Substitutions in a minibinder against a Lactobacillus ATP-grasp protein

The target is an ATP-grasp domain-containing protein from Lactobacillus.

Target sequence: MFNYSEWFFNKKIQLNKGTSEAKEICIYRGWMFKPNEYKIFYHELADKNLQLLTAPAQYNRMHEFPLIYPKVAENTPRIKTYAFNERINIEELQKIFARFLVKDYVKSVKNTSFPKFFDQKTSQTNFDNWMKVFYKYRSDLLTGGICIKEYVDLKKYADHTNEWRVFYFHGNPFIILPNSGQSKEAPSVPQALVDKYSNLESPFYTIDYGEETNGQWIIIETGDGGVSGLPDNTNVNEFYKGLFRD

Starting binder: MALRIISPNADELIEQFPDEISELVPTEDGRAFMKVVDEEDPDFELNVLLTPEQAERVREILRRRQ

Predicted starting complex, target first:
Amino acid sequence: MFNYSEWFFNKKIQLNKGTSEAKEICIYRGWMFKPNEYKIFYHELADKNLQLLTAPAQYNRMHEFPLIYPKVAENTPRIKTYAFNERINIEELQKIFARFLVKDYVKSVKNTSFPKFFDQKTSQTNFDNWMKVFYKYRSDLLTGGICIKEYVDLKKYADHTNEWRVFYFHGNPFIILPNSGQSKEAPSVPQALVDKYSNLESPFYTIDYGEETNGQWIIIETGDGGVSGLPDNTNVNEFYKGLFRD
Amino acid sequence: MALRIISPNADELIEQFPDEISELVPTEDGRAFMKVVDEEDPDFELNVLLTPEQAERVREILRRRQ
């Protein structure tokens, strides 16, 4: 365990246990880091003989979706990226996508008033106004750039989309969890798809899968395993038993 | 393979961020999972395994909010 406030305010690691002169392999489980913050944390632990299993480049690649997109493009909706504060011509997007959503490289806006998607009816003025709202809400959390993603309809079971979060450790998909509050009676993600993405060159990561209304399965998002949350109603004992099972 | 897990300190979270604790979910042997919400990213939820002693402290915090 480390002192959270000391790290985030002073960039100083204080451990509740002493360190060894011998290197220890470790994993992180906690709140997310910006890429620069993770790199600093990684090296500060390494100076204390604590080797995080996930290297900074591996963390970034799974955490920022456009970085892993080339490896998952076959099974995920299309994206288009823009720099921060670049004015986006909505007609350009409307030529590519019937509907699309806005996020930074990591997260979308979680305000209920923000549109789930934009479409062929969206004016440039309305889009520009919503982009101002996006920047206001994300503020200091903005990461990487703007990621425009094709919007697809997900199949619902009892008003919940059919979404599953899979945790991978050393290429092993060791737990598959319902991720939207759907019943476990909803169809699970096909094992063949889970296995297809078991080698994204990170030791610990997540993939969120979703069933489309047409019955196809897609990758919704990826994440680093150290900062990906457990869905509600997760058996946390099963999670840690699966993780330590090797 | 023995893994060492590096996580935020549970006692610090309980002491310094009690308002960020949203839920306590009992598990085996009097232990529990404490759900902590990141105020900066409310969509991220941290689940921290507590000892029975830590879980009792969190029960008191949550009880006082009712």
């Amino acid at each position: 365990m480390f002192n959270y406030s000391e790290w985030f305010f002073n960039k100083k690691i204080q451990l509740n246990k002493g360190t060894s002169e011998a290197k220890e392999i470790c994993i992180y489980r906690g709140w997310m880091f910006k890429p620069n913050e993770y790199k600093i944390f990684y090296h500060e632990l390494a100076d204390k003989n604590l080797q995080l299993l996930t290297a900074p480049a591996q963390y970034n690649r799974m955490h920022e979706f456009p970085l892993i997109y080339p490896k998952v493009a076959e099974n995920t909706p299309r994206i288009k990226t823009y720099a921060f504060n670049e004015r986006i011509n909505i007609e350009e997007l409307q030529k590519i996508f019937a509907r699309f959503l806005v996020k930074d490289y990591v997260k979308s806006v979680k305000n209920t008033s923000f549109p789930k998607f934009f479409d062929q009816k969206t004016s440039q003025t309305n889009f520009d106004n919503w982009m101002k709202v996006f920047y206001k809400y994300r503020s200091d959390l903005l990461t990487g750039g703007i990621c425009i993603k094709e919007y697809v309809d997900l199949k619902k079971y009892a008003d919940h989309t059919n979404e599953w979060r899979v945790f991978y450790f050393h290429g092993n998909p060791f737990i598959i969890l319902p991720n939207s509050g759907q019943s476990k009676e909803a169809p699970s993600v096909p094992q063949a798809l889970v296995d297809k993405y078991s080698n994204l060159e990170s030791p610990f990561y997540t993939i969120d899968y979703g069933e489309e209304t047409n019955g196809q399965w897609i990758i919704i998002e990826t994440g680093d395993g150290g900062v990906s949350g457990l869905p509600d109603n997760t058996n946390v004992n099963e999670f840690y038993k699966g993780l330590f099972r090797d | 393979m023995a893994l060492r897990i590096i996580s935020p300190n549970a006692d610090e979270l309980i002491e310094q961020f009690p308002d960020e604790i949203s839920e306590l979910v009992p598990t085996e042997d009097g232990r529990a999972f404490m759900k902590v919400v990141d105020e900066e990213d409310p969509d991220f939820e941290l689940n921290v395994l507590l000892t029975p002693e830590q879980a009792e402290r969190v029960r008191e915090i949550l009880r006082r909010r009712q």

Every structure and outcome here reflects how a prediction model sees the interface, and none is a laboratory measurement.

Trial 1. The substitutions are P8->G and E28->P, both in binder loops. P8 rests against target F2 and Y4, while E28 grazes target K241. The variant scores below the starting design, which remains the reference. No reliable pose emerges; losing proline's rigidity and nonpolar surface may contribute.

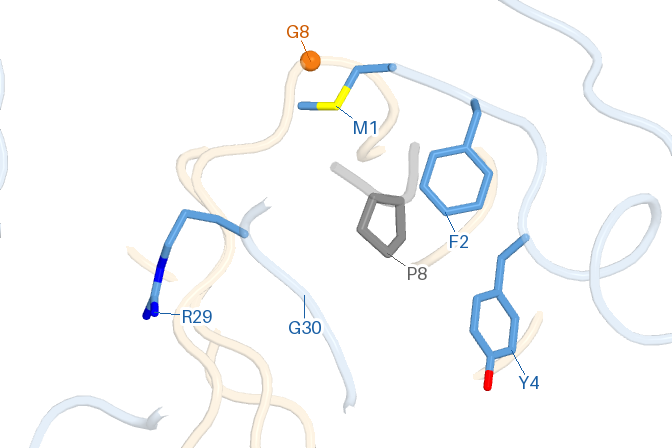
P8->G laid onto the earlier pose near target F2 and Y4, with the old side chain gray, the new one orange and target residues blue. Throughout, dashed lines are the polar contacts of just the one model drawn; some don't hold up in repeat predictions, and the text doesn't count them.

Trial 2. P8->L replaces the same proline, and D41->L changes a loop residue that brushes target M32 and K107. Together they are predicted to diminish binding. The binder cannot be placed with confidence. Leucine keeps position 8 nonpolar, so proline's shape may matter, though D41->L could also be responsible.

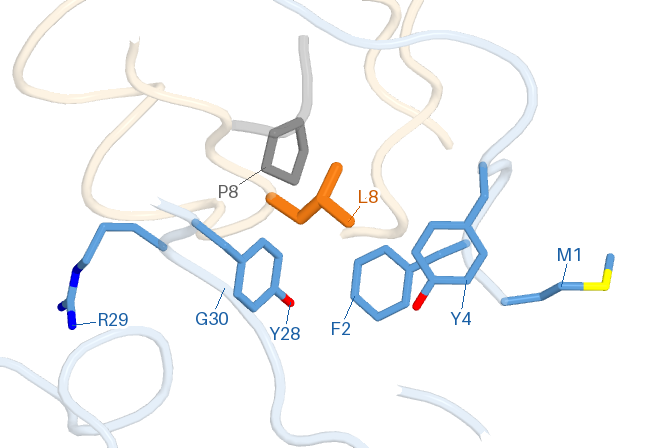
P8->L with target F2, Y4 and Y28.

Trial 3. A2->E alters a loop position with no lasting target contact, and N47->D a fourth-strand residue that skims target L230 and Y240. This pair scores above the reference and replaces it. Binder D47 hydrogen-bonds to the target's L230 backbone, and binder F33 also meets L230, while binder E2 stays free. Aspartate is a good hydrogen-bond acceptor and the likelier contributor, but it is not tested alone.

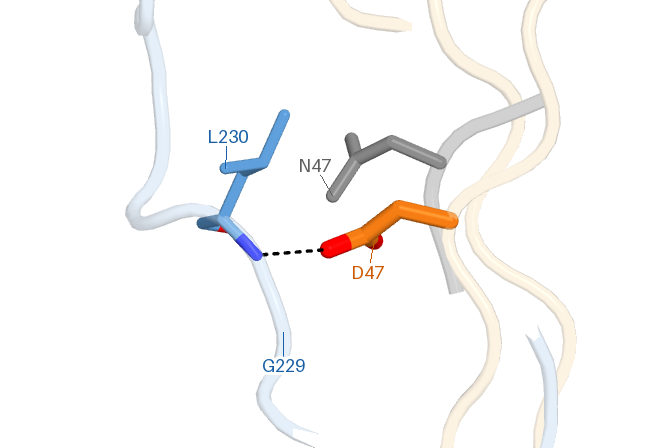
N47->D beside target G229 and L230.

Trial 4. E12->P is paired with E28->D. In the binder's first helix, E12 hydrogen-bonds to target N3, Y4 and S5; E28 lies lightly against target N235 and N237. The result scores below the reference. Its pose is uncertain, perhaps because proline both removes those bonds and strains the helix.

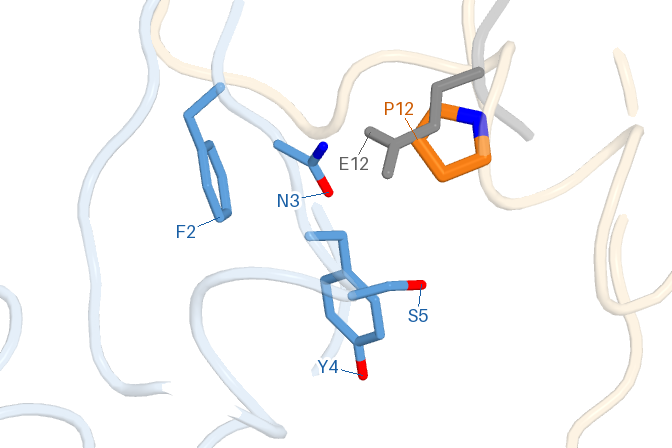
E12->P with target N3, Y4 and S5.

Trial 5. E28->D returns, now with D43->N, which neutralizes a loop residue salt-bridged to target R138. The variant scores about level with the reference and is not kept. Binder D28 has no stable partner, N43 only brushes target K107 and K110, and D47 trades target L230 for Y240. The R138 bridge seems dispensable, and the tolerance of D28 points to proline as the problem in trial 4.

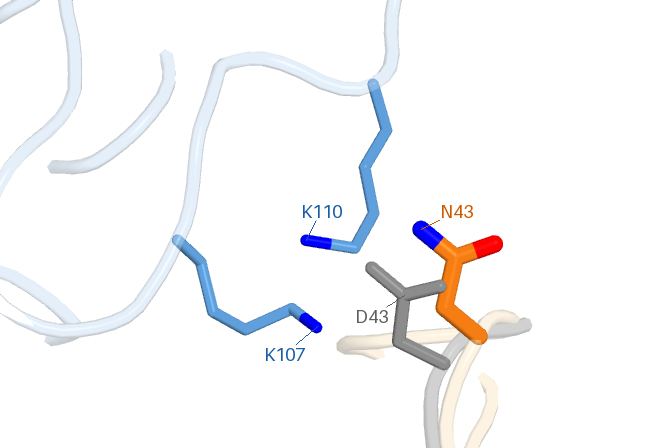
D43->N near target K107 and K110, with the old binder laid onto the new pose.

Trial 6. L3->F and N9->Y put aromatic rings in the loops flanking the binder's first strand. L3 nestles among target I25, F169 and F244, and N9 pairs backbones with target F2. Predicted binding diminishes. The model settles on no pose; a rigid ring may fit poorly at either site.

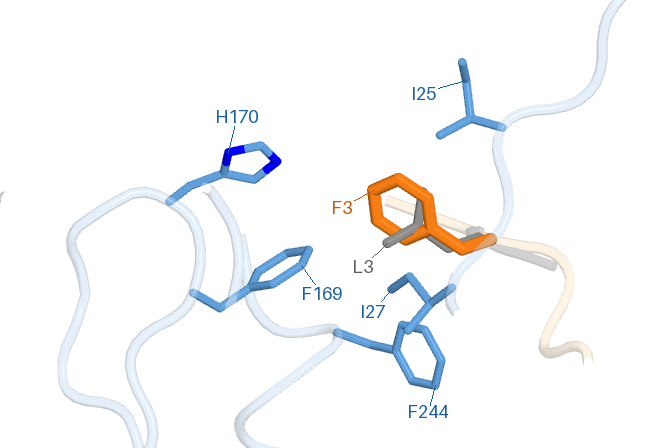
L3->F among target I25, F169 and F244.

Trial 7. This trial combines A10->I, F17->L, D29->L and F44->K. Helix residue A10 and loop residues F17 and D29 graze target M1, S5 and N237, respectively, while F44 in the fourth strand leans on target M32. The set scores below the reference. With no dependable pose, the cause is unclear, though putting a charge on a nonpolar contact is a plausible cost.

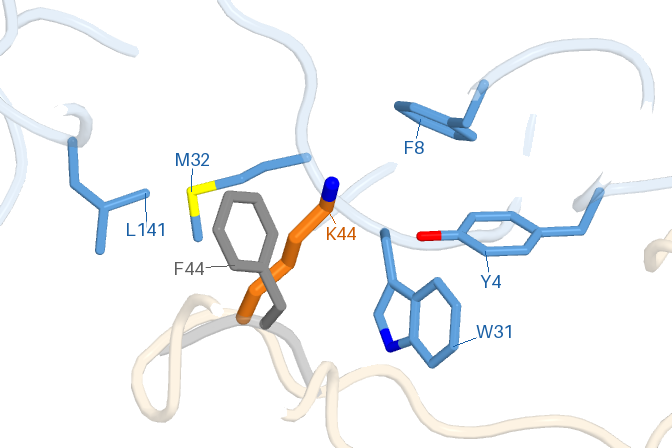
F44->K laid onto the earlier pose near target W31 and M32.

Trial 8. S7->F and A10->L enlarge two small binder residues. Loop residue S7 pairs backbones with target F2, and A10 just reaches target M1. Binding is predicted to diminish sharply. No convincing complex forms, which suggests there is little room here; both trials that enlarge A10 fare poorly.

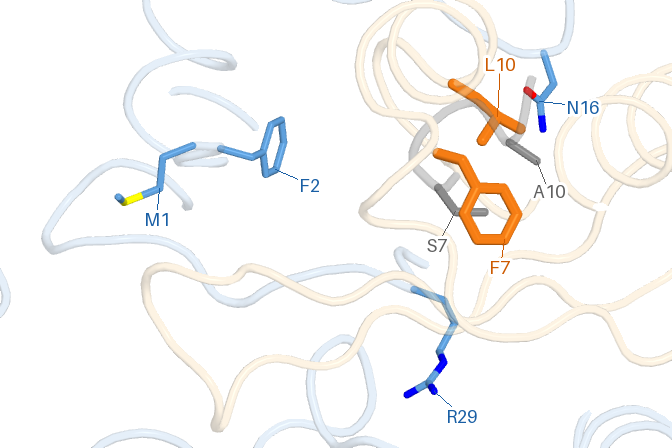
S7->F and A10->L with target M1, F2, N16 and R29.

Trial 9. The substitutions are I5->S, T27->V, D43->M and L49->N. First-strand I5 sits against target I27, R29, Y240 and F244; strand residues T27 and L49 touch target V236; D43 bridges to target R138. This variant scores far below the reference. Its placement is unresolved, but making I5 and L49 polar probably strips away useful hydrophobic contact.

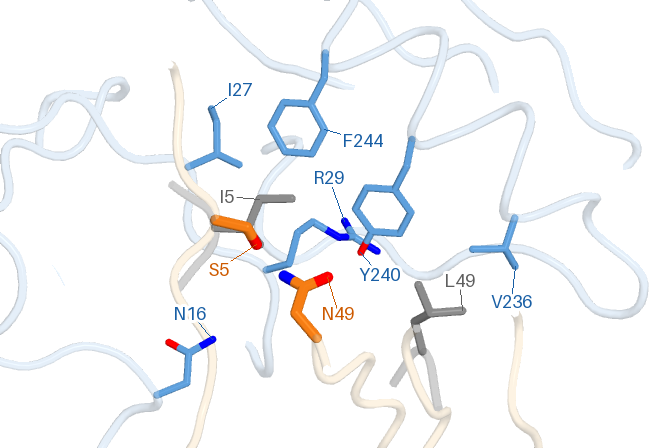
I5->S and L49->N with target I27, V236, Y240 and F244.

Trial 10. R4->M and E12->L each remove a charge. First-strand R4 forms a salt bridge with target E24 and pairs backbones with target I25 and I27, while E12 bonds to target N3, Y4 and S5. Predicted binding is essentially unchanged, and the reference stays. The pose shifts: binder M4 lies against target K17, E24 and C26 and keeps the I27 pairing, and binder L12 meets target Q14. New contacts with target L15 and N16 may offset the losses.

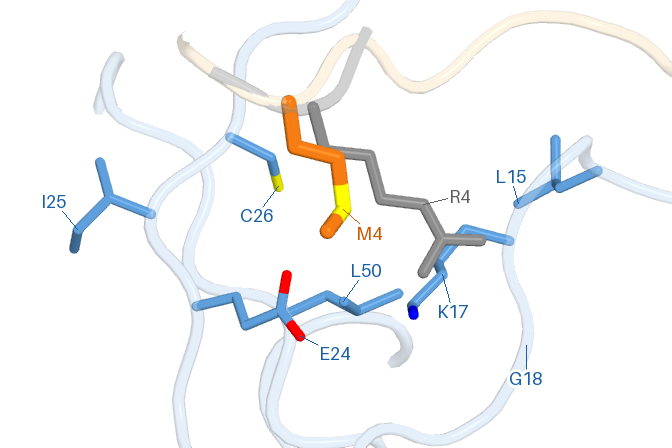
R4->M with target K17, E24 and C26.

Trial 11. P26->V changes the binder's second strand and E40->D a loop, and neither original residue holds a steady target contact. The pair scores far above the reference and takes its place. Binder V26 remains unengaged and D40 only skims target K110, so their contacts do not explain the gain. The pose shifts, however, bringing binder P8 onto target G30 and W31, and binder T27 onto target Y240. Valine suits a strand better than proline and may help indirectly.

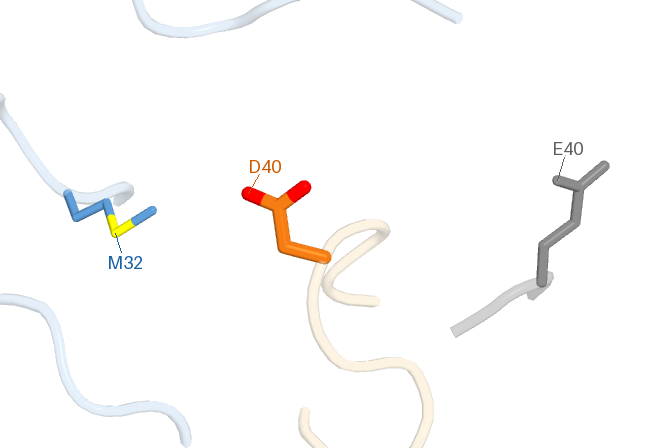
E40->D near target M32, with the old binder laid onto the new pose.

Trial 12. L3->I, N9->D, T27->A and E28->D come together. L3 contacts target I27, F169 and F244; N9, target W7 and Q14; and T27, target Y240. E28 now forms a salt bridge with target K241. The combination is predicted to diminish binding greatly. In a shifted pose, binder I3 keeps its partners and D9 bonds to target F2 and N16, but A27 loses Y240, D28 disengages and P8 leaves target G30. Those losses probably matter more than the swap at position 3.

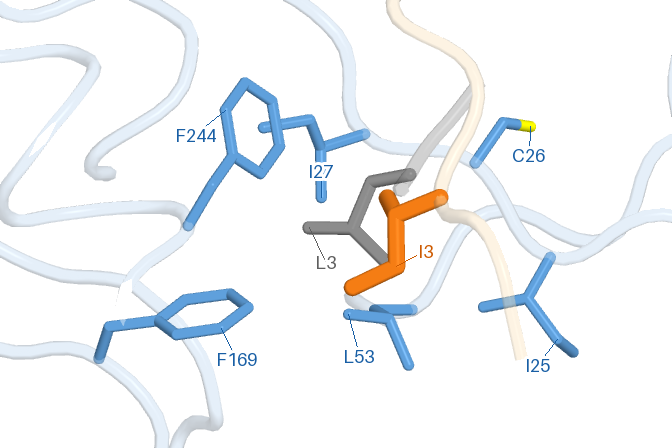
L3->I with target I27, F169 and F244.

Trial 13. Here the substitutions are I6->L, N9->S, F33->Y and D41->E. First-strand I6 lies on target C26 and pairs backbones with target I27 and R29. N9 touches target W7 and Q14, third-strand F33 covers target V236 and Y240, and D41 bridges to target K110. The design scores far below the reference. The pose moves: binder L6 keeps its pairing but faces target F2, F41 and L45, S9 pairs with target F2, Y33 loses Y240, and E41 trades its bridge for target M32. Even conservative swaps can apparently unsettle the fit when combined.

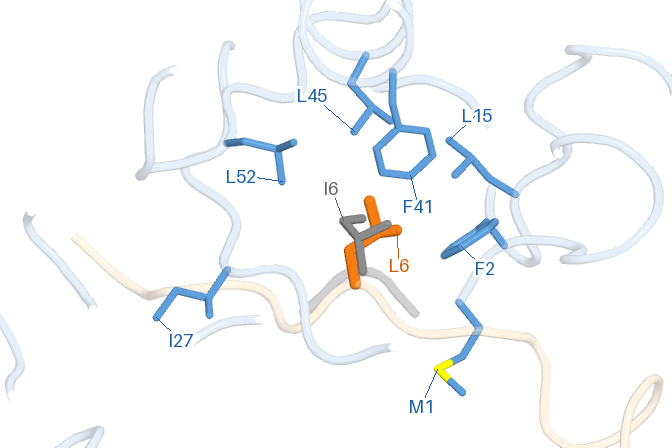
I6->L with target F2, I27, F41 and L45.

Trial 14. P8->G is tried with N9->F. P8 now nestles among target W7, Y28, G30 and W31, and N9 adjoins target W7 and Q14. The outcome scores below the reference. Binder G8 merely brushes target R29, while F9 lies against target Y4 and W7. The added ring probably cannot make up for the lost proline contacts.

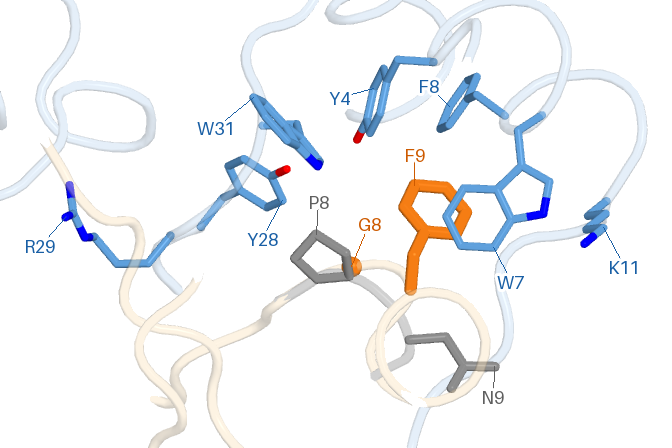
N9->F and P8->G with target Y4, W7, Y28 and W31.

Trial 15. E28->D joins D43->G, E45->T and L46->Y. E28 bridges to target K241, and both D43 and fourth-strand E45 sit near the like-charged target D232. L46 rests on target G30 and W31. These substitutions are predicted to boost binding, and all are kept. Binder G43 and T45 preserve backbone pairing with target D232 and L230, respectively, without the negative charges. Binder Y46 also reaches target G229 and hydrogen-bonds to the target's V227 backbone, while binder D28 retains the bridge. Less repulsion and the extra bond are likely reasons, though no substitution is isolated.

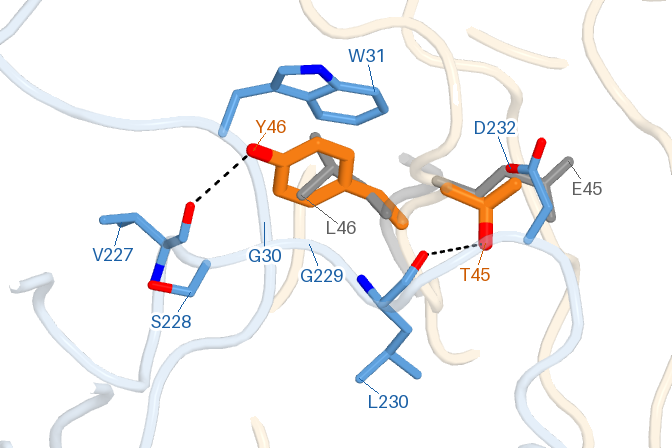
L46->Y and E45->T with target W31, V227, L230 and D232.

The best design overall carries the substitutions from trials 3, 11 and 15. It scores far above the start, with a confidently predicted interface.

Final binder: MELRIISPNADELIEQFPDEISELVVTDDGRAFMKVVDEDDPGFTYDVLLTPEQAERVREILRRRQ

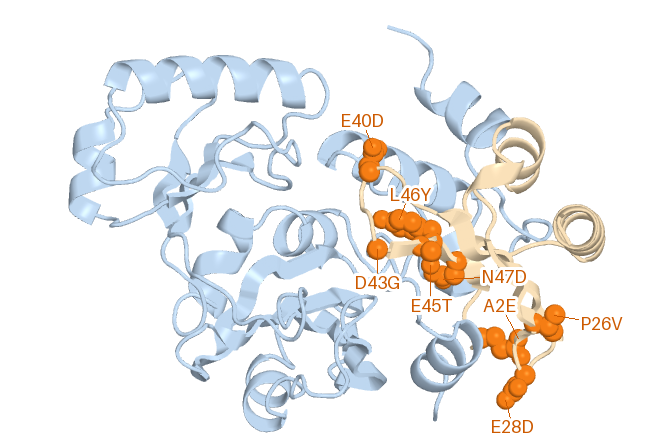
The final complex, with the target pale blue, the binder pale orange and side chains that differ from the start as orange spheres.

The predictions favor a binder that pairs backbones with the target in two places: binder R4 and I6 along target I25 to R29, and binder G43 and T45 along target L230 to D232. Hydrophobic side chains at binder 3, 5, 6 and 33 cover the target's I27, C26, F169, Y240 and F244. Proline at binder 8 and tyrosine at 46 suit target G30 and W31.

Acidic residues fit at binder 28, 41 and 47, opposite target K241, K110 and R29, while neutral ones are favored at 43 and 45, beside target D232. Binder 7 and 10 are best left small, and 9 as asparagine. The predictions argue against proline at 12 or 26, a polar residue at 5 and a charge at 44, although each of these lessons rests on substitutions made in combination.